User: What are the target and the starting design, and how do they sit together?

Target, a thioredoxin-like fold domain-containing protein from Caldivirga: MEVIVITASWDVHLGFIKYHCRRLLRKGIPCEVTMINNNDAKELLIKYGVKNGIIRIPTVLVLSKNGVNVIDVYQLRSL

Starting antibody Fv: VH: EVQLQQSGAELVKAGASVKLSCPASGLSHPSPYLHWVKQRPEQGLEWIGRIIRVTGLTKFDPKFQGKATITADTSSNTAYLQLSSLTSEDTAVYYCARRLNKALYYWGQGTTLTVSS VL: DIQMTQSSSSFSVSLGDRVTITCKATEDIDDKVAWYQQKPGSAPRLLISGEEIRQTGVPSRFSGSGSGKDYTLSITSLQTEDVATYYCQQIWNTPRTFGGGTKLEIK

Structure prediction before any mutation:
């Protein structure tokens, strides 16, 4: 399982994201915080981060053997 | 330290193709990212590309576009590197690796490929 | 694409020395650099991941530093087992390019 958070430097959730991503890393769960200007992030954002024609920032992805789940940013706490 | 069990050494004629395998067995928390790295004799490491196994999305270094293909088989939990139109420049050790914290933490032992004329 | 340059291909060093290995990126990589050790006949071993995180089991004499385009791996009090080739890798963007390597040799 791997968590990828696609965000921006202006995202008000950035502190919450960084804190919980570090917590997941301490538990041995890979967690990447990346930015919308990163070319790998753009690929994932286009595929998973668009809802009703709107790009969602942040986009939080959980990648597992069963596929890709898009979760709400506050659900990072529950992982 | 966990190491990925790569396929054995290959001796292949120039102009042919080869398919190298990297099974993921033995990892308790495998990242879906799998990378391939090339190392020619007495040379440095070259990043070839990676696949995100659950999406099938691949990325390659431009030097390997058209040379390398990366695939994965979810049923066997195995990733593959196929190299086409082999030349002497393809003689190298090929490593598969999986990431932890964005960096390549789990490495295979490498597969030695020798391309003969 | 981002290129990584290690300016020295080899160093002759003495046991107990402080050794500094440098790596320069062609673009700002936001401290997204990894450092690997490789001994002959073996796969590379990750020492330092992005944001200068030392991996479990890596001796504390190894440390990473740097920002922007310029990064270093430092080894304090060099030991015999540190004789190896060291690679940097940028882990910011694809292609995830490696530096050319720096080989340490004990005098």
């Amino acid at each position: 399982m791997e968590v990828i958070v696609i965000t921006a430097s202006w995202d008000v959730h950035l502190g919450f994201i960084k804190y919980h991503c570090r917590r997941l890393l301490r538990k041995g769960i890979p967690c990447e915080v990346t930015m919308i200007n990163n070319n790998d992030a753009k690929e994932l954002l286009i595929k998973y981060g668009v809802k009703n024609g709107i790009i969602r920032i942040p986009t939080v992805l959980v990648l597992s053997k069963n596929g890709v789940n898009v979760i709400d940013v506050y659900q990072l706490r529950s992982l | 330290e966990v190491q990925l069990q790569q396929s054995g050494a290959e001796l292949v004629k120039a102009g042919a193709s080869v398919k190298l395998s990297c099974p993921a067995s033995g990892l308790s928390h495998p990242s879906p990212y799998l990378h391939w790295v090339k190392q020619r004799p007495e040379q440095g490491l070259e990043w070839i590309g990676r696949i995100i196994r659950v999406t099938g999305l691949t990325k390659f270094d431009p030097k390997f576009q058209g040379k390398a293909t990366i695939t994965a088989d979810t049923s066997s939990n195995t990733a593959y590197l196929q190299l086409s139109s082999l030349t002497s420049e393809d003689t190298a050790v090929y490593y598969c690796a999986r990431r932890l914290n964005k960096a390549l933490y789990y490495w295979g032992q490498g597969t030695t490929l020798t391309v003969s004329s | 694409d981002i290129q990584m340059t290690q300016s020295s291909s080899s160093f002759s060093v003495s046991l107990g020395d402080r050794v500094t290995i440098t790596c320069k990126a062609t673009e700002d990589i936001d401290d997204k650099v990894a450092w690997y050790q490789q001994k002959p006949g073996s796969a590379p071993r990750l020492l330092i991941s992005g944001e200068e995180i030392r991996q479990t089991g890596v001796p504390s004499r190894f440390s990473g530093s740097g920002s922007g385009k310029d990064y270093t791996l430092s080894i304090t009090s060099l030991q015999t087992e540190d004789v190896a080739t060291y690679y940097c890798q940028q882990i910011w963007n694809t292609p995830r390019t490696f530096g050319g390597g720096t080989k340490l040799e004990i005098k």

Advisor: All structures and outcomes here come from computation, not from experiment. H: and L: mark the antibody's heavy and light chains, each numbered sequentially, and residues without a prefix are the target's.

CDR-H1 lies against target strands at Glu2, Ile4 and Leu63, while H:Arg99 in CDR-H3 forms salt bridges with Glu2 and Glu32. CDR-H2 reaches a helical stretch, where H:Arg50 pairs with Asp40 and Glu43. CDR-L3 hydrogen-bonds along Asn38, Asn39 and Asp40, and its L:Arg96 also pairs with Asp40.

User: What does H:Y33S, in CDR-H1, do in the first round?

Advisor: The modelled interaction gets weaker, so the starting design remains the current lead. The tyrosine ring rests on Glu2 and Ile4, whereas serine makes no lasting contact. The pose shifts, and H:Ser31 and H:Arg99 lose their bonds to Glu2. The ring probably helps seat the heavy chain on this strand.

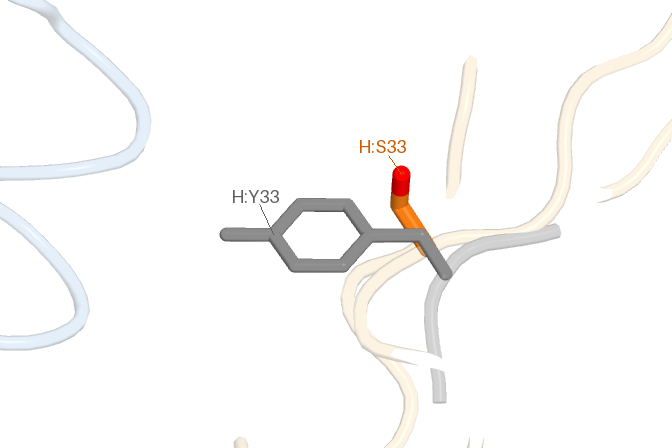
H:Y33S, with the old binder laid onto the new pose and the old side chain gray and the new one orange; target residues are blue in close-ups, but none is near enough to draw here. Throughout, dashed lines are the polar contacts of just the one model drawn; a bond that most other predictions lack is treated as absent in the text.

User: And L:T94H, in CDR-L3?

Advisor: This weakens the modelled interaction and is not kept. Threonine hydrogen-bonds to Asn39 and Asp40, but with histidine the complex cannot be placed reliably. The ring may be too bulky for this spot.

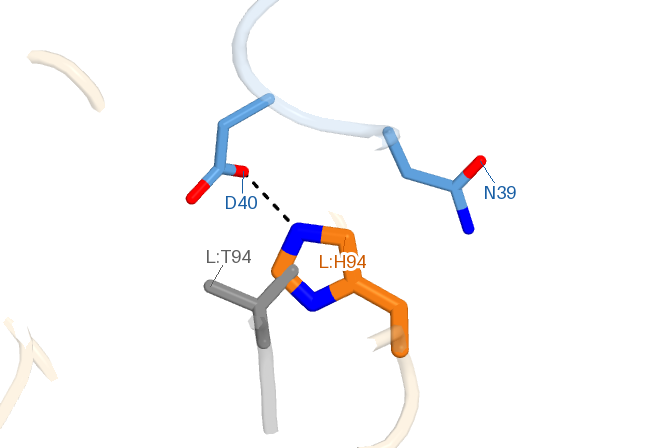
L:T94H beside target Asn39 and Asp40.

User: What about L:T94S at the same position?

Advisor: The modelled interaction gets stronger, and this becomes the current lead. Serine gives up threonine's bonds to Asn39 and engages Asp40 through both backbone and side chain. Keeping the hydroxyl while shedding a methyl group plausibly lets it fit the carboxylate more comfortably.

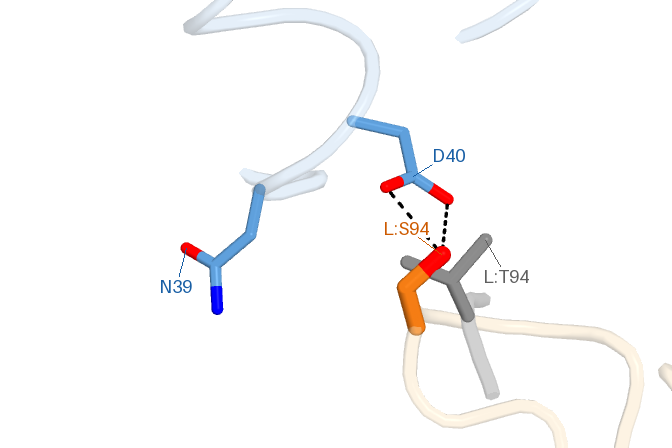
L:T94S with target Asn39 and Asp40.

User: How does H:K102R in CDR-H3 fare together with L:W92I and L:S94K?

Advisor: The modelled interaction becomes far weaker, and all are discarded. In the current lead, H:Lys102 touches Glu32, L:Trp92 meets Asn37 and Asn38, and L:Ser94 bonds to Asp40. The variant has no trustworthy pose. A long lysine at L:94 would fit the idea that space there is tight, but the blame cannot be assigned.

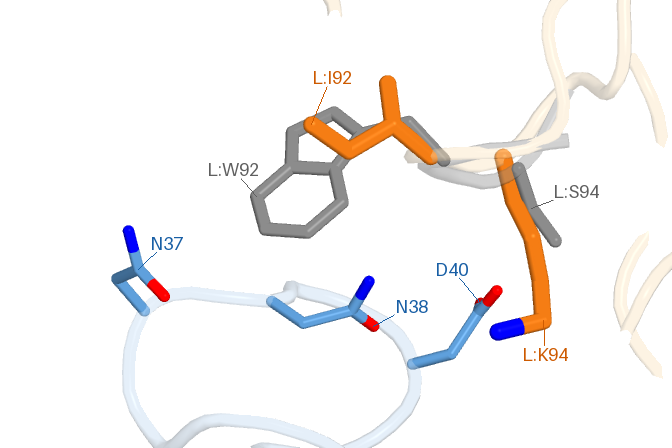
L:S94K and L:W92I, with the variant laid onto the earlier design's pose, near target Asn37, Asn38 and Asp40.

User: What happens with H:L57Y, in CDR-H2?

Advisor: It makes the modelled interaction much weaker, so leucine stays. Leucine lies against Glu43 and Lys47, whose side chains offer nonpolar stems beneath their charged tips. Tyrosine keeps only Glu43, and H:Val54 loses Leu63. The larger, rigid ring may push the loop out of place.

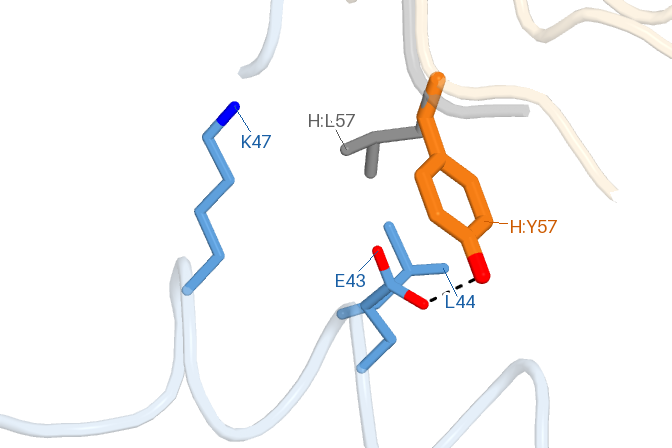
H:L57Y with target Glu43, Leu44 and Lys47.

User: And L:N93D, in CDR-L3?

Advisor: A stronger modelled interaction results, and the mutation joins the current lead. Asparagine hydrogen-bonds to Asn38 and the backbone of Asn39. Aspartate trades the Asn38 bond for simple contact, keeps the backbone bond, and adds bonds to the Asn39 side chain and Asp40 backbone. Carboxylates accept hydrogen bonds well from backbone NH groups at the start of a helix, which may outweigh the like charge of Asp40 nearby.

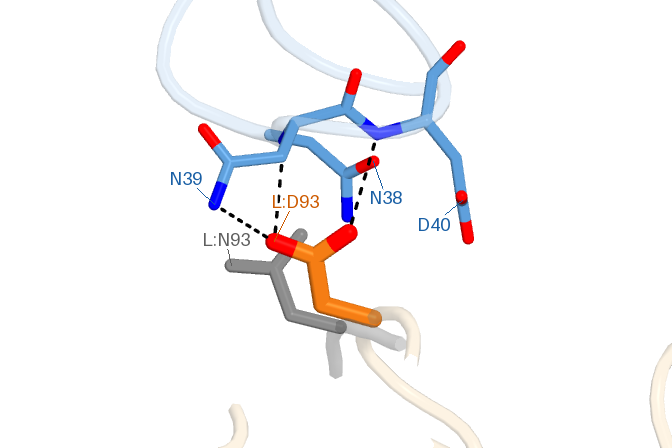
L:N93D with target Asn38, Asn39 and Asp40.

User: What comes of combining H:S31R, H:K102Y and L:D93E?

Advisor: Together they weaken the modelled interaction, and none is kept. At H:31, a hydrogen bond to Glu2 gives way to contact with Pro30. H:Tyr102 bonds to the Val33 backbone but cannot replace lysine's salt bridge with Glu32. The longer L:Glu93 keeps the Asn39 backbone bond and loses the one to Asp40. Any of these losses could matter.

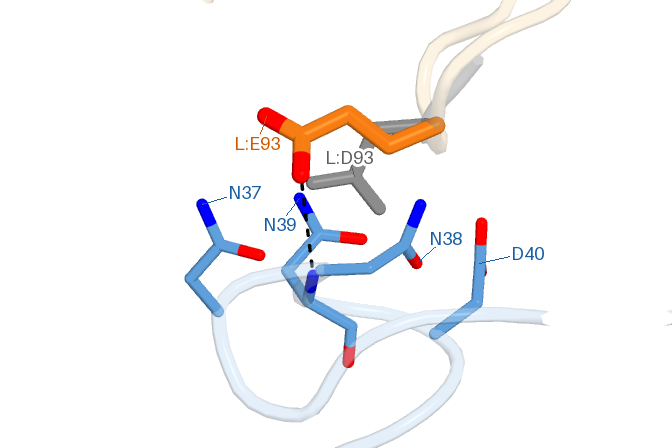
L:D93E with target Asn37, Asn38, Asn39 and Asp40.

User: How about H:H29N and H:P32F in CDR-H1, with H:L100I in CDR-H3?

Advisor: The modelled interaction strengthens, and all three pass into the current lead. Proline at H:32 touches only Leu63, while phenylalanine spreads across Glu2, Leu63, Ser64 and Lys65. It also makes a backbone hydrogen bond to Glu2, perhaps using the NH that proline lacks. Neither H:29 nor H:100 holds a steady contact before or after, so phenylalanine is the likeliest contributor, though it is not tested alone.

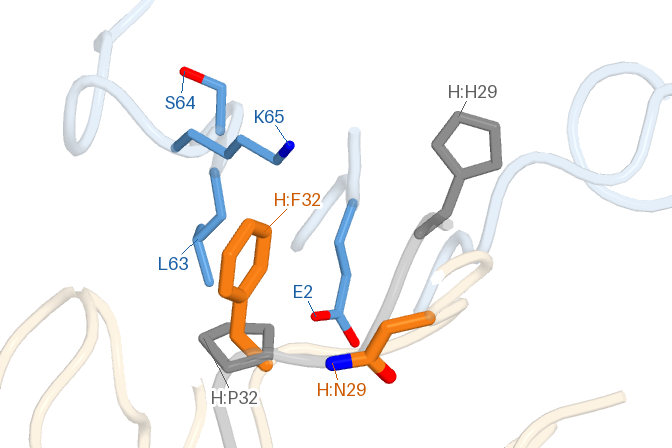
H:P32F and H:H29N, shown with target Glu2, Leu63, Ser64 and Lys65.

User: What does H:Y33E do?

Advisor: With glutamate the modelled interaction is weaker, so tyrosine stays. The contacts with Glu2 and Ile4 vanish, and H:Phe32 loses Lys65. Since serine also weakens it, the missing ring is the likely common cause, and a negative charge near Glu2 may add to the cost.

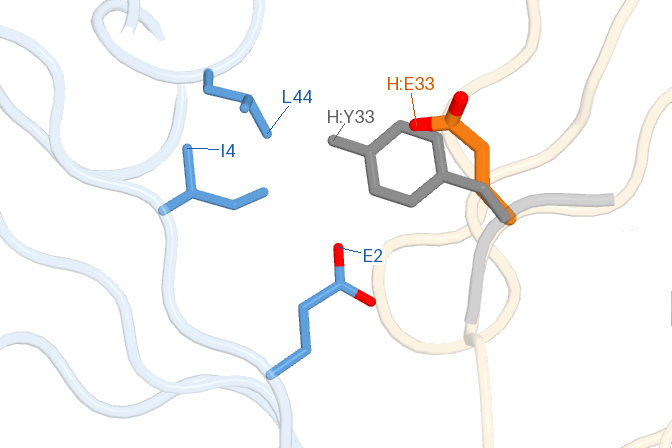
H:Y33E with target Glu2, Ile4 and Leu44.

User: And H:V54Y, in CDR-H2?

Advisor: The modelled interaction is about the same, and valine is retained. Valine touches Leu63 and Gly67, whereas tyrosine meets Lys65. Elsewhere H:Phe32 loses Lys65 and H:Asn101 picks up Leu25. It looks like an even exchange of contacts.

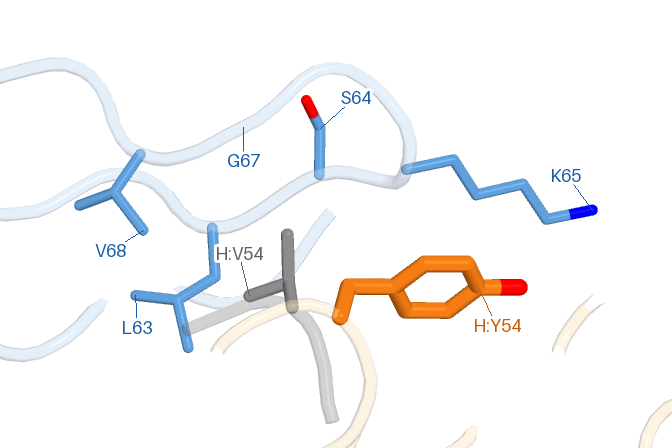
H:V54Y with target Leu63, Lys65, Gly67 and Val68.

User: What follows from H:P30I in CDR-H1 plus H:R53E in CDR-H2?

Advisor: The pair makes the modelled interaction stronger and enters the current lead. The contacts do little to explain why. Proline at H:30 grazes the target's Glu2 and Pro30, isoleucine grazes only Pro30, and H:53 has no steady partner either way. H:Asn29 gains Gly28 while H:Val54 loses Gly67. An indirect effect on loop shape is possible.

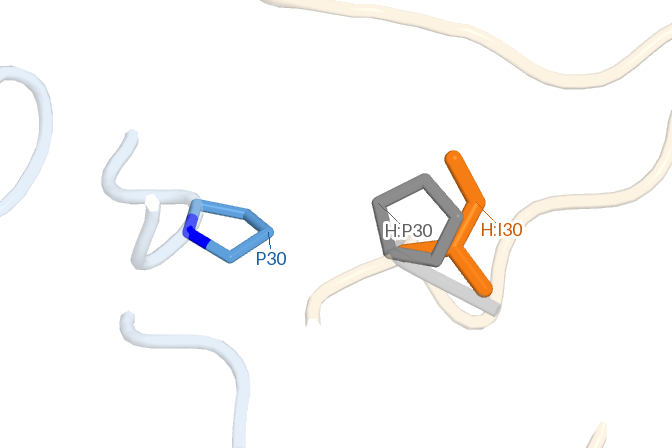
H:P30I near target Pro30.

User: How does H:R99S, in CDR-H3, turn out?

Advisor: It leaves the modelled interaction essentially unchanged and is not adopted. Serine loses arginine's salt bridges with Glu2 and Glu32. The H:Ser31 bond to Glu2 and the H:Lys102 salt bridge go too. However, H:Asn29 leaves Gly28 to hydrogen-bond with the backbones of Met1 and Lys65, which may compensate. A residue can make salt bridges and still be replaceable.

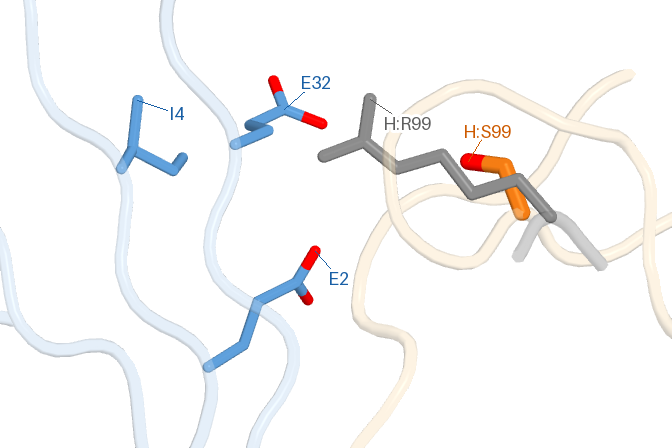
H:R99S with target Glu2, Ile4 and Glu32.

User: And H:I30V, in CDR-H1?

Advisor: There is no real change in the modelled interaction, so isoleucine stays. Both side chains only brush the target's Pro30, so one carbon fewer probably matters little.

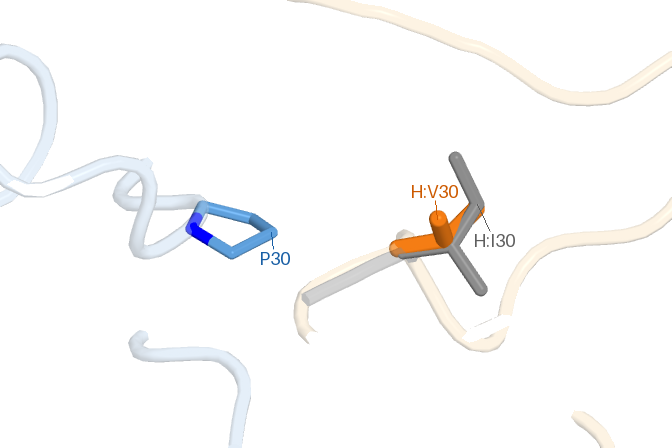
H:I30V beside target Pro30.

User: What about H:F32W, H:Y33F and H:L57G together?

Advisor: The modelled interaction comes out weaker, and the current lead stands. Tryptophan keeps the backbone bond to Glu2 and adds one to the Leu63 backbone, and phenylalanine preserves tyrosine's contacts with Glu2 and Ile4. Glycine, though, loses leucine's hold on Glu43 and Lys47. H:Thr55 also leaves Tyr48, and the salt bridges from H:Arg99 to Glu2 and H:Lys102 to Glu32 break. Removing the leucine is a plausible cause, but it is not isolated.

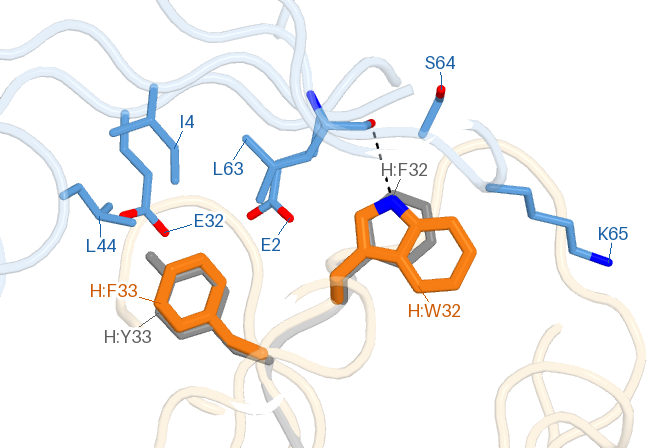
H:F32W and H:Y33F with target Glu2, Ile4, Glu32, Leu63, Ser64 and Lys65.

User: What happens with H:T55S in CDR-H2 and L:D93N?

Advisor: The modelled interaction holds roughly level, and neither is kept. Threonine rests against Tyr48, while serine only skims Lys47, Tyr48 and Val68. L:Asn93 regains its Asn38 bond and gives up aspartate's bonds to the Asn39 side chain and Asp40 backbone. New bonds from H:Lys59 to Asn39 and Asp40, and from L:Ser94 to Asn39, may offset this. Aspartate's earlier advantage could therefore depend on its surroundings.

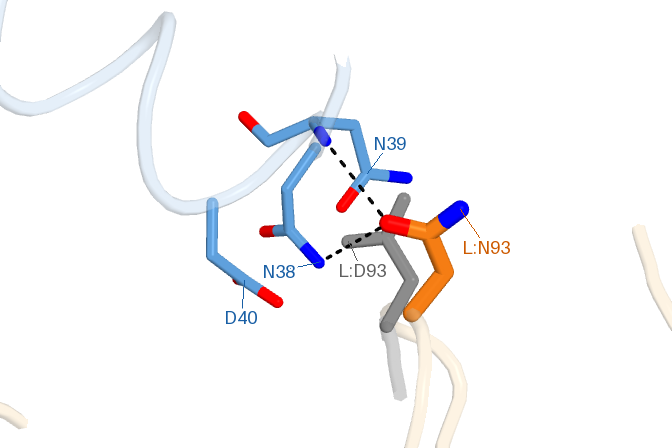
L:D93N with target Asn38, Asn39 and Asp40.

User: And H:F32N with L:R96H?

Advisor: These give a weaker modelled interaction and are dropped. In CDR-H1, asparagine hydrogen-bonds to Glu2 and still touches Leu63, but covers less than the ring and loses Ser64. In CDR-L3, histidine reduces arginine's salt bridge with Asp40 to a hydrogen bond. H:Lys102 loses its salt bridge as well, and new CDR-H2 contacts apparently do not make up the difference. Either mutation could be responsible.

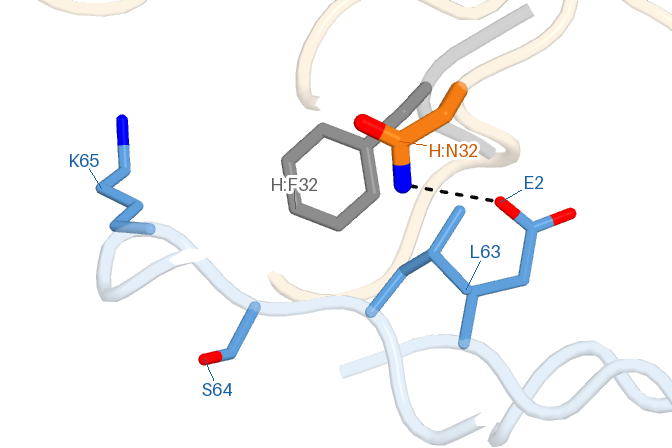
H:F32N with target Glu2, Leu63, Ser64 and Lys65.

User: Which design is best overall, and what does this target want from a binder?

Advisor: The best is the current lead, carrying H:H29N, H:P30I, H:P32F, H:R53E, H:L100I, L:N93D and L:T94S. Its modelled interaction is far stronger than the starting design's, and its interface is predicted with confidence.

Final design: VH: EVQLQQSGAELVKAGASVKLSCPASGLSNISFYLHWVKQRPEQGLEWIGRIIEVTGLTKFDPKFQGKATITADTSSNTAYLQLSSLTSEDTAVYYCARRINKALYYWGQGTTLTVSS VL: DIQMTQSSSSFSVSLGDRVTITCKATEDIDDKVAWYQQKPGSAPRLLISGEEIRQTGVPSRFSGSGSGKDYTLSITSLQTEDVATYYCQQIWDSPRTFGGGTKLEIK

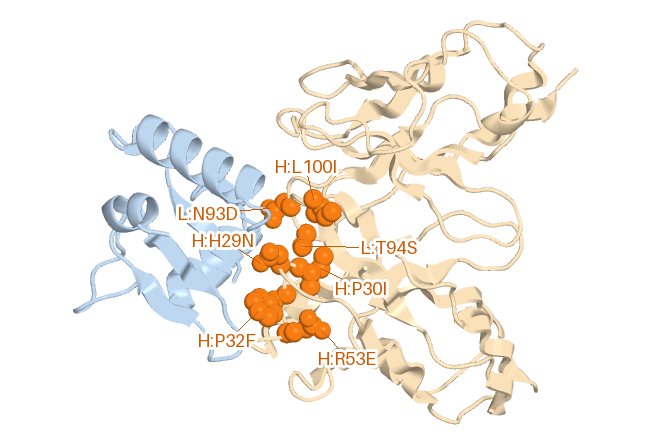
The whole final complex, with the target pale blue, the binder pale orange and the side chains that differ from the start as orange spheres.

On the strand side, the predictions favor aromatic rings: tyrosine at H:33 over Glu2 and Ile4, and probably phenylalanine at H:32 over Leu63 and Ser64. Along the helix, they favor leucine at H:57 against Glu43 and Lys47.

Around Asn38 to Asp40, they favor short hydrogen-bonding side chains: serine at L:94 and aspartate at L:93, where asparagine also appears workable. H:Arg50 and L:Arg96 supply positive charge to Asp40, as H:Lys102 does to Glu32, although none is tested alone. H:30, H:54 and H:99 tolerate the alternatives tried.

The predictions argue against bulky residues at L:94, tyrosine at H:57, and replacing the H:33 ring with a small polar or acidic side chain.